# Reading an antibody interface on a cupin

The starting design was an antibody Fv modelled against a cupin from an unclassified Chloroflexota bacterium, possibly one domain of a larger protein.

Target: MLVQAVEPVIYEDIEALIKDIPPESIVSRTILKTEYGNVTLFGFDAGQSLSEHTSTRPAIMHFLRGEATVTLDEQVVDARPGTWIHMAAGQKHGILARTTVVMLLLLFNATE

Starting design: VH: EVQLVESGGGLVQPGGSLRLSCAASGFDIRYYELHWVRQAPGKGLEWVASIDQDIGMKYYADSVKGRFTISADTSKNTAYLQMNSLRAEDTAVYYCARDDYSEAFDYWGQGTLVTVSS VL: DIQMTQSPSSLSASVGDRVTITCRASQSIYKNLAWYQQKPGKAPKLLIYSASKLQSGVPSRFSGSRSGTDFTLTISSLQPEDFATYYCQQALDHPWTFGQGTKVEIK

Structure prediction before any mutation:
């Protein structure tokens, strides 16, 4: 028997939650945080990057605004609005914002 | 058997530097967010810094931004807090805490005391 | 920044009393709130996560509840070992802010 239904979390325009991105910065906002995963909204100033790293959790990057160069192991992807990338746990990746970028990151927690 | 052990605290003059260590055992720090939380004598808890290796981000409280640097060495299962340009206001017990991305700091170390005084 | 306003700052109660401590978030944090107990000279100990979920090993006399941005920690029957300071913490996003604490004294 389910104990209680979790109330819905609703954003009418999720991109609007990133209002200003300070120069030379990357900002983030947690959208959802649950036992099954997290959703984070990122804002990159142009020229900012996240260095190549790995995640222990499977992830989805969904680009909402701007253009970025995404490295995925040996592959390079030209990300733009609508680009959607699934990454398995342990996959190397990096992001370089060529313009101001807004990106949604979904991370899935391991079951058990 | 999950343990976090802080070390590196001590007495330092204003403007000085210290490096704190948080040695973890019983779990792999790659799978967790790690936090530094401090408590000035007789005061409440203040979050200081976090490292989230899964998203490649480090976060700092405004009071320490530009002076403190959090890092981790997964081969040693240890997190660090490099504290530069220390001020009297930084005097506190510094705790290391684990966050399994599930909504809380579930394990804490016993803390290491940093005293910044002439 | 999400501010956490905790009240009261202190209270005195007798063994067996029902004790409530409240915490208000300055904006919605949904159920992302934790409660910690701290005894003098010791590290904080997690009691409640996700507003109402009891951490393993914590006595069932502790409970948490949420109404919007208002959160309550309840001790149903205060015991002598419950003398401590209690902190709420929003667990949604950085900066990870704590309430100012509530010191519970046993009469």
């Amino acid at each position: 028997m389910l104990v209680q239904a979790v109330e819905p979390v609703i954003y009418e325009d999720i991109e609007a939650l990133i209002k200003d991105i300070p120069p030379e910065s990357i900002v983030s906002r947690t959208i959802l945080k649950t036992e099954y995963g997290n959703v984070t909204l990122f804002g990159f100033d142009a020229g900012q990057s996240l260095s190549e790293h790995t995640s222990t959790r499977p992830a989805i990057m969904h680009f909402l605004r701007g253009e970025a160069t995404v490295t995925l192991d040996e592959q390079v992807v030209d990300a733009r609005p609508g680009t959607w990338i699934h990454m398995a746990a342990g996959q190397k990746h990096g992001i370089l914002a060529r313009t101001t970028v807004v990106m949604l990151l979904l991370l899935f927690n391991a079951t058990e | 058997e999950v343990q976090l052990v802080e070390s590196g605290g001590g007495l330092v003059q204003p403007g000085g530097s210290l490096r704190l260590s948080c040695a973890a055992s019983g779990f792999d720090i790659r799978y967790y967010e790690l936090h530094w939380v401090r408590q000035a004598p007789g005061k409440g808890l203040e979050w200081v810094a976090s490292i989230d290796q899964d998203i490649g981000m480090k976060y700092y409280a405004d009071s320490v931004k530009g002076r403190f640097t959090i890092s981790a060495d997964t081969s040693k299962n240890t997190a660090y807090l490099q504290m530069n340009s220390l001020r009297a206001e930084d005097t506190a017990v510094y705790y290391c805490a684990r966050d399994d991305y599930s909504e809380a700091f579930d394990y804490w170390g016993q803390g290491t005391l940093v005293t910044v005084s002439s | 920044d999400i501010q956490m306003t905790q009240s009261p700052s202190s209270l005195s109660a007798s063994v067996g009393d029902r004790v409530t401590i409240t915490c208000r978030a300055s904006q919605s944090i949904y159920k992302n709130l934790a409660w910690y107990q701290q005894k003098p000279g010791k590290a904080p100990k997690l009691l409640i996560y996700s507003a109402s979920k009891l951490q393993s090993g914590v006595p069932s006399r502790f409970s948490g509840s949420r109404s919007g941005t208002d959160f309550t920690l309840t001790i149903s029957s205060l015991q002598p070992e419950d003398f401590a300071t209690y902190y709420c913490q929003q667990a949604l996003d950085h900066p990870w802010t704590f309430g100012q604490g509530t010191k519970v004294e046993i009469k």

All structures and binding effects here came from computer prediction, not laboratory testing. Numbering runs sequentially along each chain, without an antibody scheme. Binder residues are marked heavy or light; unmarked residues belong to the target.

CDR-H2 lay across the target's loop from His53 to Arg57 and a hydrophobic patch formed by Ile26, Phe42, Leu105 and Leu107. CDR-L3 ran along the strand from Ser28 to Lys33. Salt bridges joined light Lys53 to Glu35 and light Arg66 to Glu7. Each variant was made from the best design so far, called the parent.

## Heavy I55V, Y59K and Y101D

Heavy Ile55 rested on Phe42, Leu105 and Leu107, heavy Tyr59 hydrogen-bonded to Ser28, and heavy Tyr101 leaned on Arg57. Once these replacements were introduced, predicted binding became far weaker. No reliable pose emerged. Trimming hydrophobic surface and exchanging aromatic rings for charges probably removed too much packing.

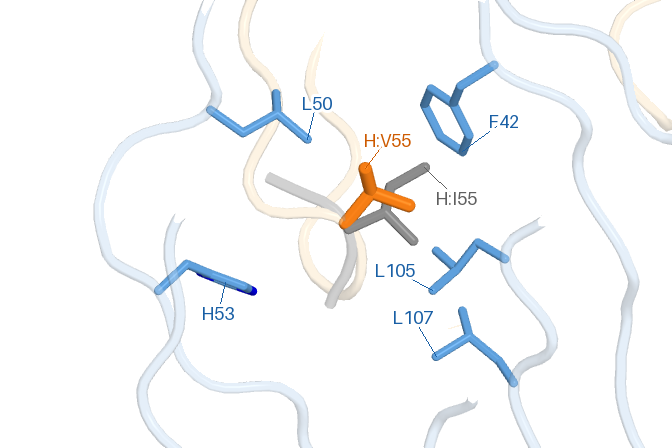
Heavy I55V near Phe42, Leu105 and Leu107, with the old side chain gray, the new one orange and target residues blue. The close-ups each come from a single predicted structure, whose polar contacts are dashed; the text follows the consensus of the predictions, so the two can differ.

## Heavy D54G and Y101A, light K53T and L92K

Heavy Asp54 hydrogen-bonded to His53, Ser55 and Thr56 and paired with Arg57, which heavy Tyr101 also touched. Light Lys53 paired with Glu35, and light Leu92 held Thr30. Edited this way, the binder was expected to bind much less strongly. Its placement became uncertain, plausibly because neither glycine nor threonine could sustain the salt bridges.

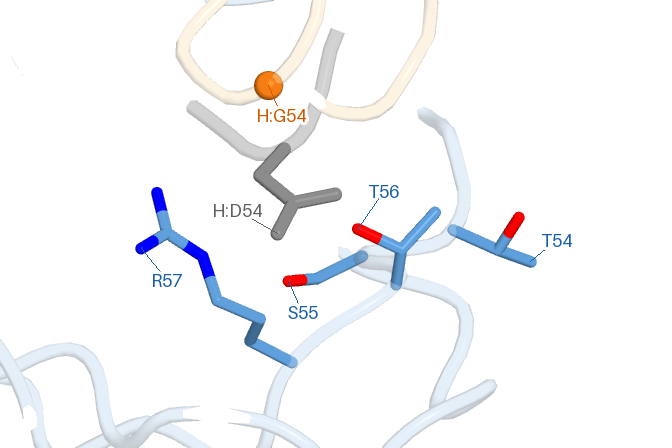
Heavy D54G beside Ser55, Thr56 and Arg57.

## Light Y30F and D93Y

Light Tyr30 lay against Val9, while light Asp93 touched Arg29 and hydrogen-bonded to Thr30's side chain and backbone. The predicted direction of binding was sharply downward. No dependable complex formed in the model. A bulky ring may have fitted poorly where a short carboxylate had met the strand.

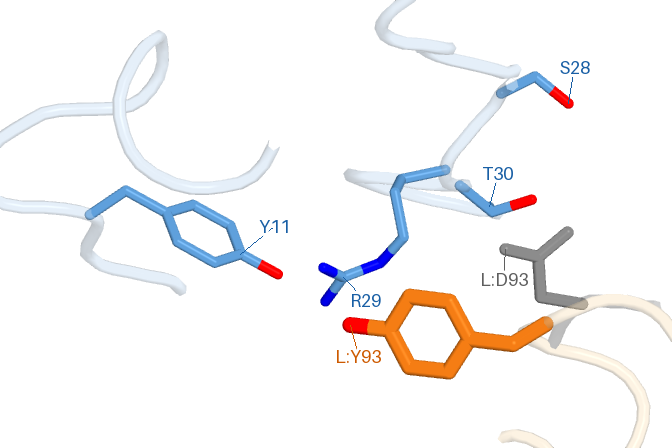
Light D93Y, overlaid on the parent's pose, near Arg29 and Thr30.

## Heavy L34M, D99E and F105L, light W96Y

Heavy Leu34 and heavy Phe105 had no stable target contact; heavy Asp99 and light Trp96 grazed Lys33. With these replacements, modelled binding was about unchanged, and the parent was kept.

The longer heavy Glu99 formed a salt bridge with Lys33, light Tyr96 hydrogen-bonded to it, and heavy Ser102 engaged Lys33 and Asn38. Contacts with Ser28, Ser55 and Arg57 were lost, perhaps cancelling those gains.

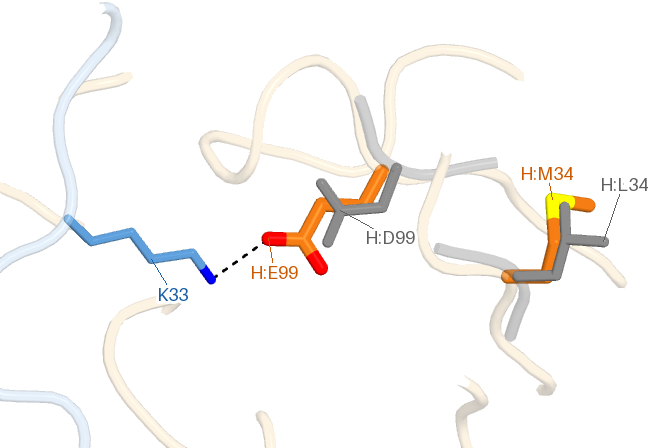
Heavy D99E and L34M, shown with Lys33.

## Heavy Y59T, light N32R

Heavy Tyr59 hydrogen-bonded to Ser28, and light Asn32 brushed Lys33. So modified, the binder was predicted to hold far less strongly. It had no trustworthy pose. Threonine was probably too short to reach Ser28, and arginine may have repelled Lys33.

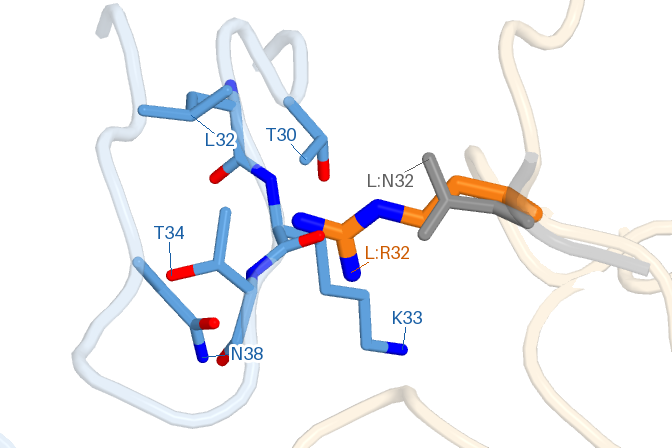
Light N32R, overlaid on the parent's pose, near Lys33 and Thr34.

## Heavy D54W and M57L, light W96D

Heavy Asp54 gripped the loop around Thr56, heavy Met57 covered Ile26 and Phe42, and light Trp96 skimmed Lys33. Computed binding fell steeply. The model could not place this variant reliably. Tryptophan, like glycine earlier, lacked the carboxylate that complemented the loop's hydroxyls and Arg57, which may explain the loss.

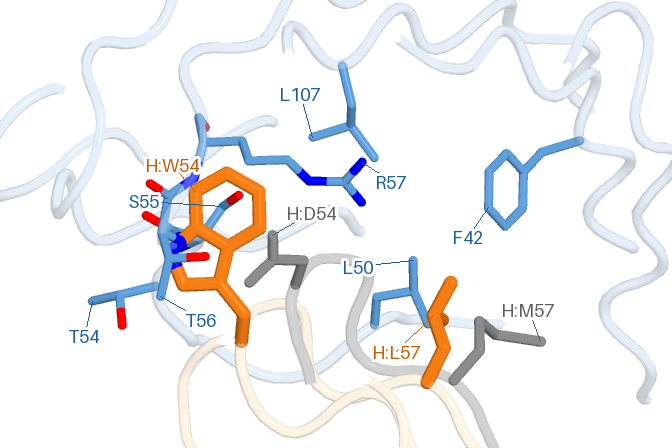
Heavy D54W and M57L, overlaid on the parent's pose, near Phe42, Thr56 and Arg57.

## Heavy G56A, light Y30Q

Heavy Gly56 lay just within reach of Leu50 and His53, and light Tyr30 rested on Val9. Once both were replaced, the design became a tighter predicted binder and the new parent.

Heavy Ala56 set its methyl against His53, although heavy Asp54 lost its backbone bond there. Light Gln30 retained Val9 and hydrogen-bonded to Ile31's backbone. Either the added packing or the flexible amide could have helped.

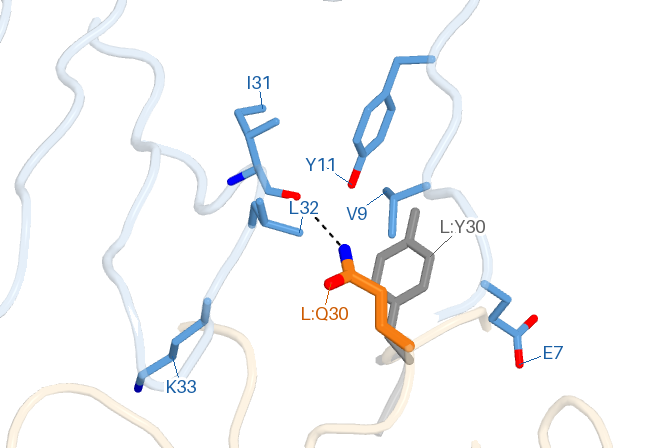
Light Y30Q near Val9 and Ile31.

## Heavy Y31F, light N32Y and L92W

Heavy Tyr31 touched Thr56, light Asn32 grazed Lys33, and light Leu92 held Thr30. With these aromatic replacements, the binder was expected to bind less strongly.

Heavy Phe31 kept Thr56, light Tyr32 engaged Lys33, and light Trp92 spread over Thr30, Ile31 and Lys33. However, light Gln30 lost Val9 and Ile31, suggesting that the larger rings displaced a useful neighbour.

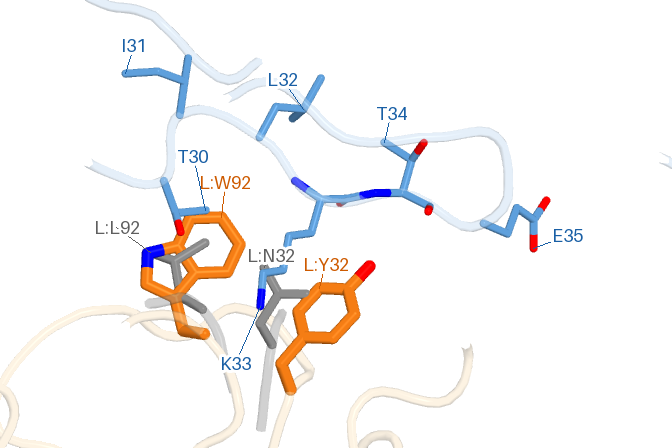
Light L92W and N32Y beside Thr30, Ile31 and Lys33.

## Heavy D52L and I55V, light D93N

Heavy Asp52 brushed Arg57, heavy Ile55 covered Phe42 and Leu105, and light Asp93 met Arg29 and Thr30. The predicted trend in binding was downward.

Heavy Leu52 made no lasting contact, while heavy Val55 and light Asn93 preserved their predecessors' partners. The contacts explained little, though removing negative charge near Arg57 and Arg29 may have mattered.

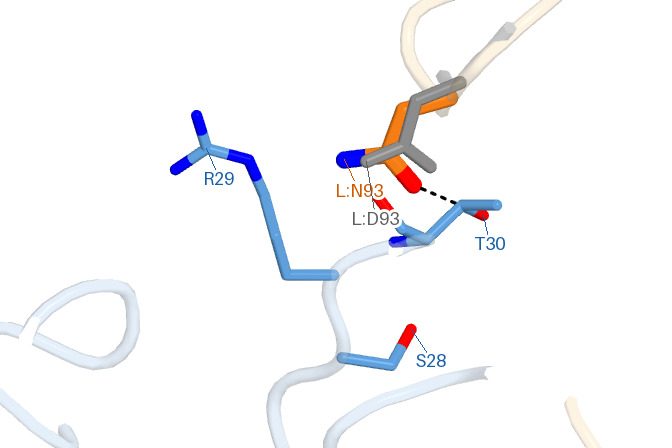
Light D93N beside Arg29 and Thr30.

## Heavy R30K and S102A, light K31T and A91I

Heavy Arg30 skimmed Thr56, heavy Ser102 had no stable partner, light Lys31 grazed Val6, and light Ala91 bonded through its backbone to Lys33. After these replacements, modelled binding was tighter, and this variant became the parent.

Heavy Ala102 now rested against Glu35. Heavy Lys30 and light Ile91 kept the earlier contacts, while light Thr31 made none. Better packing near Glu35 was a possible but unisolated cause.

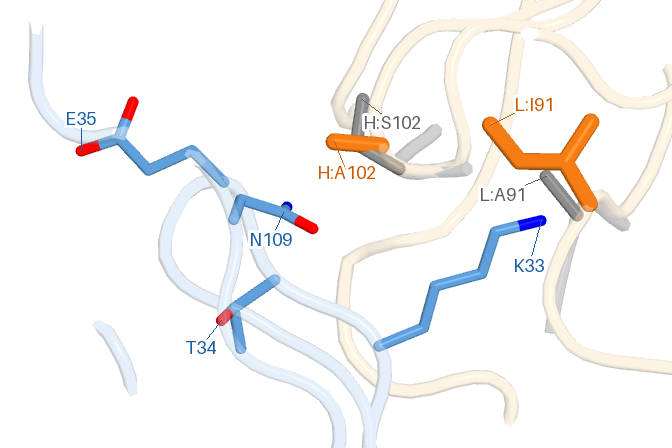
Heavy S102A and light A91I near Lys33 and Glu35.

## Heavy I55K, light I91S and D93K

Heavy Ile55 sat on Phe42 and Leu105, light Ile91 bonded to Lys33, and light Asp93 met Arg29 and Thr30. Thus edited, the binder was predicted to bind much less strongly. No credible pose remained. One lysine probably faced the hydrophobic patch, where burying charge is costly, and the other the like-charged Arg29.

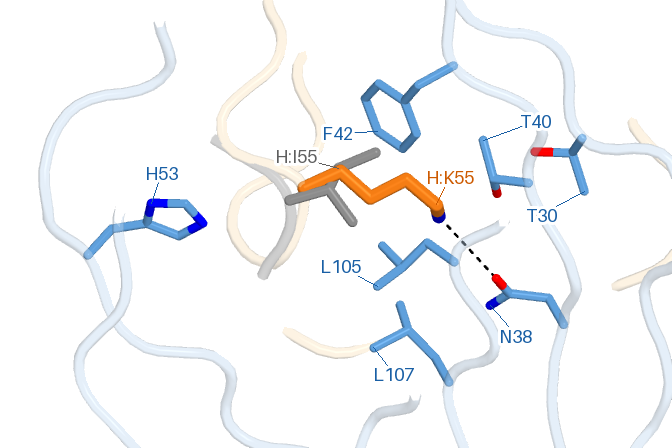
Heavy I55K near Phe42, Leu105 and Leu107.

## Heavy Y31F and D54A, light S52D and D93P

Heavy Tyr31 and heavy Asp54 contacted the loop around Thr56, light Ser52 had no regular partner, and light Asp93 bonded to Thr30. Expected binding dropped sharply. The pose was unresolved. Alanine and proline offered no side-chain hydrogen bonds, so both polar attachments were probably undermined.

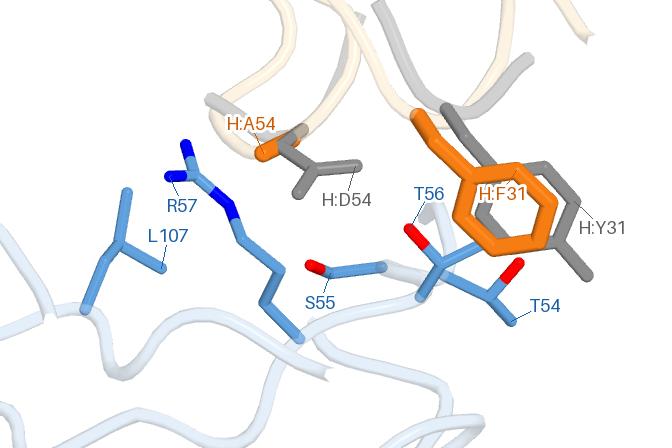
Heavy D54A and Y31F near Ser55, Thr56 and Arg57.

## Heavy Y31E and D99F, light N32Y and D93G

Heavy Tyr31 touched Thr56, and light Asp93 held Arg29 and Thr30. In this parent heavy Asp99 formed a salt bridge with Lys33, which light Asn32 brushed. Once these four were replaced, predicted binding became far weaker.

Heavy Glu31 kept Thr56 and light Tyr32 engaged Lys33, but heavy Phe99 lost the salt bridge, light Gly93 only grazed Thr30, and light Gln30 released Ile31. The polar losses likely outweighed the gain.

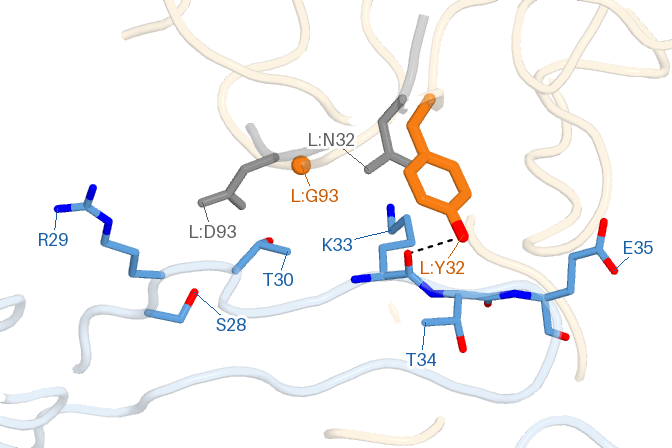
Light D93G and N32Y near Arg29, Thr30 and Lys33.

## Heavy Q53L and I55F

Heavy Gln53 skimmed His53 and Thr54, and heavy Ile55 covered Phe42 and Leu105. With both replaced, the binder was expected to bind far less strongly.

Heavy Leu53 remained peripheral. Heavy Phe55 left Phe42 and lay against His93, Leu105 and Leu107. Heavy Asp54 regained His53, but heavy Ala102 lost Glu35. The ring may have been too large, shifting the binder.

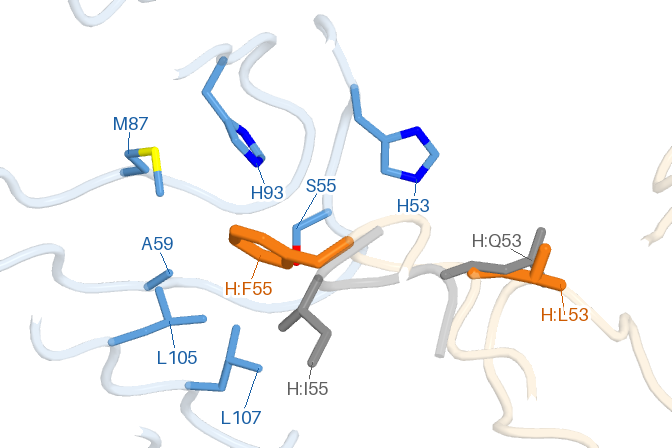
Heavy I55F and Q53L near His53, His93, Leu105 and Leu107.

## Heavy A56G, Y101D and A102S, light I91A

Heavy Ala56, Tyr101 and Ala102 rested on His53, Arg57 and Glu35 respectively, and light Ile91 bonded to Lys33. Three of these replacements restored starting residues. Computed binding moved downward.

Heavy Gly56 only brushed His53, and heavy Asp101 formed no salt bridge with Arg57. Heavy Ser102, light Gln30 and light Asn32 engaged Lys33, while heavy Asp99 let go. Reduced packing was a plausible cause.

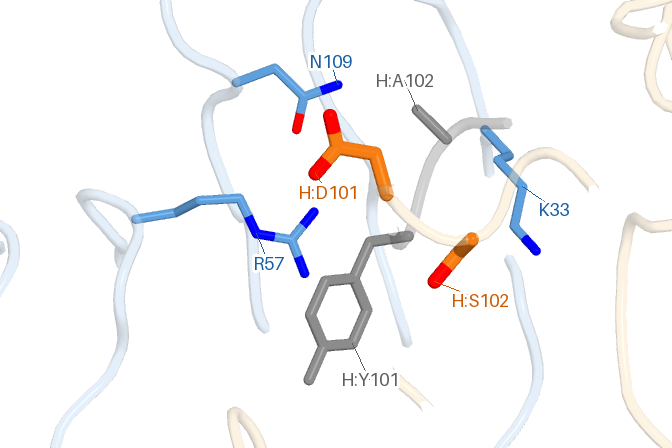
Heavy A102S and Y101D near Lys33 and Arg57, with the parent overlaid on the variant's pose.

## Heavy Q53L and E103K, light W96Y

Heavy Gln53 grazed His53 and Thr54, heavy Glu103 had no stable contact, and light Trp96 skimmed Lys33. With these replacements, the design became a tighter predicted binder and the next parent.

The new side chains added no direct contacts. Light Gln30 bonded to Lys33's backbone and light Asn32 settled against that residue, while heavy Asp99 lost its salt bridge. Heavy Glu103 had started near the like-charged Glu35, so reversing its charge may have helped. Leucine's presence at heavy 53 here also pointed to I55F as the earlier problem.

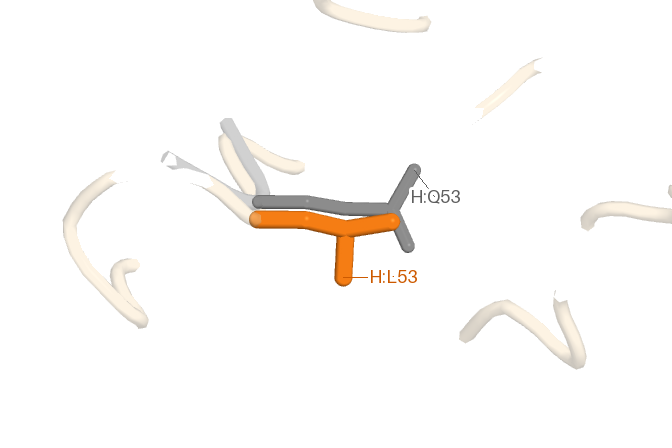
Close-up of heavy Q53L, with no target residue near enough to draw.

## Heavy D52S, light Q27M, D93E and Y96R

Heavy Asp52, light Gln27 and light Tyr96 brushed Arg57, Arg29 and Lys33 respectively; light Asp93 held Arg29 and Thr30. Edited this way, the binder was predicted to bind less strongly.

Heavy Ser52 lost contact, and light Met27 stayed marginal. Light Glu93 gained a salt bridge with Arg29 but lost the bond to Thr30's side chain. That loss, or light Arg96's positive charge beside Lys33, probably outweighed the new pairing.

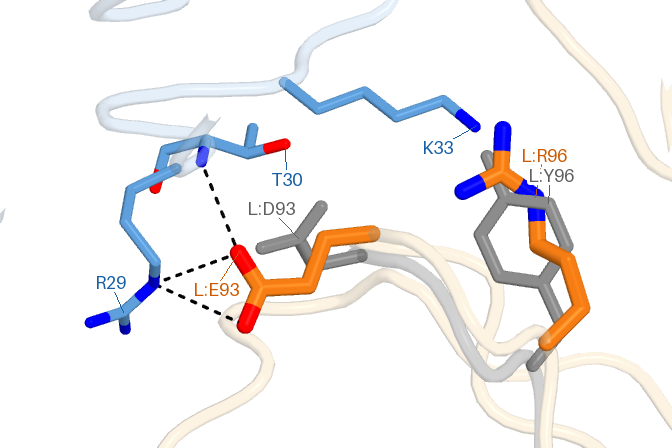
Light D93E and Y96R near Arg29, Thr30 and Lys33.

## What this target wants from a binder

The best design carried heavy R30K, Q53L, G56A, S102A and E103K with light Y30Q, K31T, A91I and W96Y. Its modelled interface was confident, and its predicted binding far exceeded that of the start.

Final design: VH: EVQLVESGGGLVQPGGSLRLSCAASGFDIKYYELHWVRQAPGKGLEWVASIDLDIAMKYYADSVKGRFTISADTSKNTAYLQMNSLRAEDTAVYYCARDDYAKAFDYWGQGTLVTVSS VL: DIQMTQSPSSLSASVGDRVTITCRASQSIQTNLAWYQQKPGKAPKLLIYSASKLQSGVPSRFSGSRSGTDFTLTISSLQPEDFATYYCQQILDHPYTFGQGTKVEIK

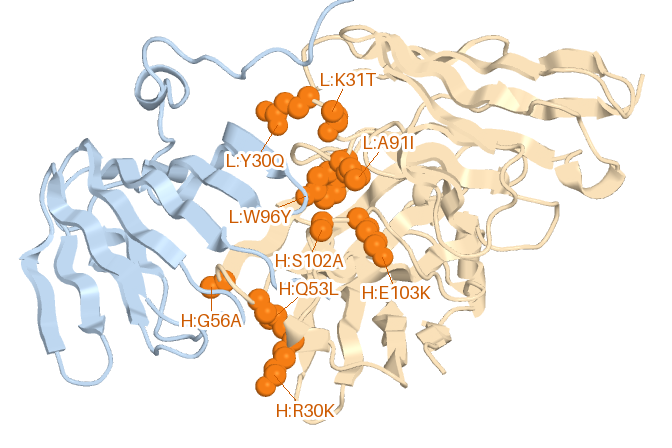
The final complex, with the target pale blue, the binder pale orange and changed side chains as orange spheres.

Because replacements always came in groups, individual preferences remained inferences. The predictions favored short carboxylates at heavy 54, facing Ser55, Thr56 and Arg57, and at light 93, facing Arg29 and Thr30. Every variant that altered either fared worse. The hydrophobic patch suited isoleucine at heavy 55 and methionine at heavy 57, with tyrosines retained at heavy 59 and 101 against Ser28 and Arg57.

Around that core, the predictions favored alanines at heavy 56 and 102 for close packing, and glutamine at light 30 for reaching the backbone of Ile31 and Lys33. Light 91 and 92 bonded through their own backbones, while light Lys53 and light Arg66 complemented Glu35 and Glu7.

They disfavored charge or an aromatic ring at heavy 55, large rings crowding light Gln30, and positive side chains directly facing Arg29 or Lys33. Added contacts offered little predicted benefit when they cost established ones.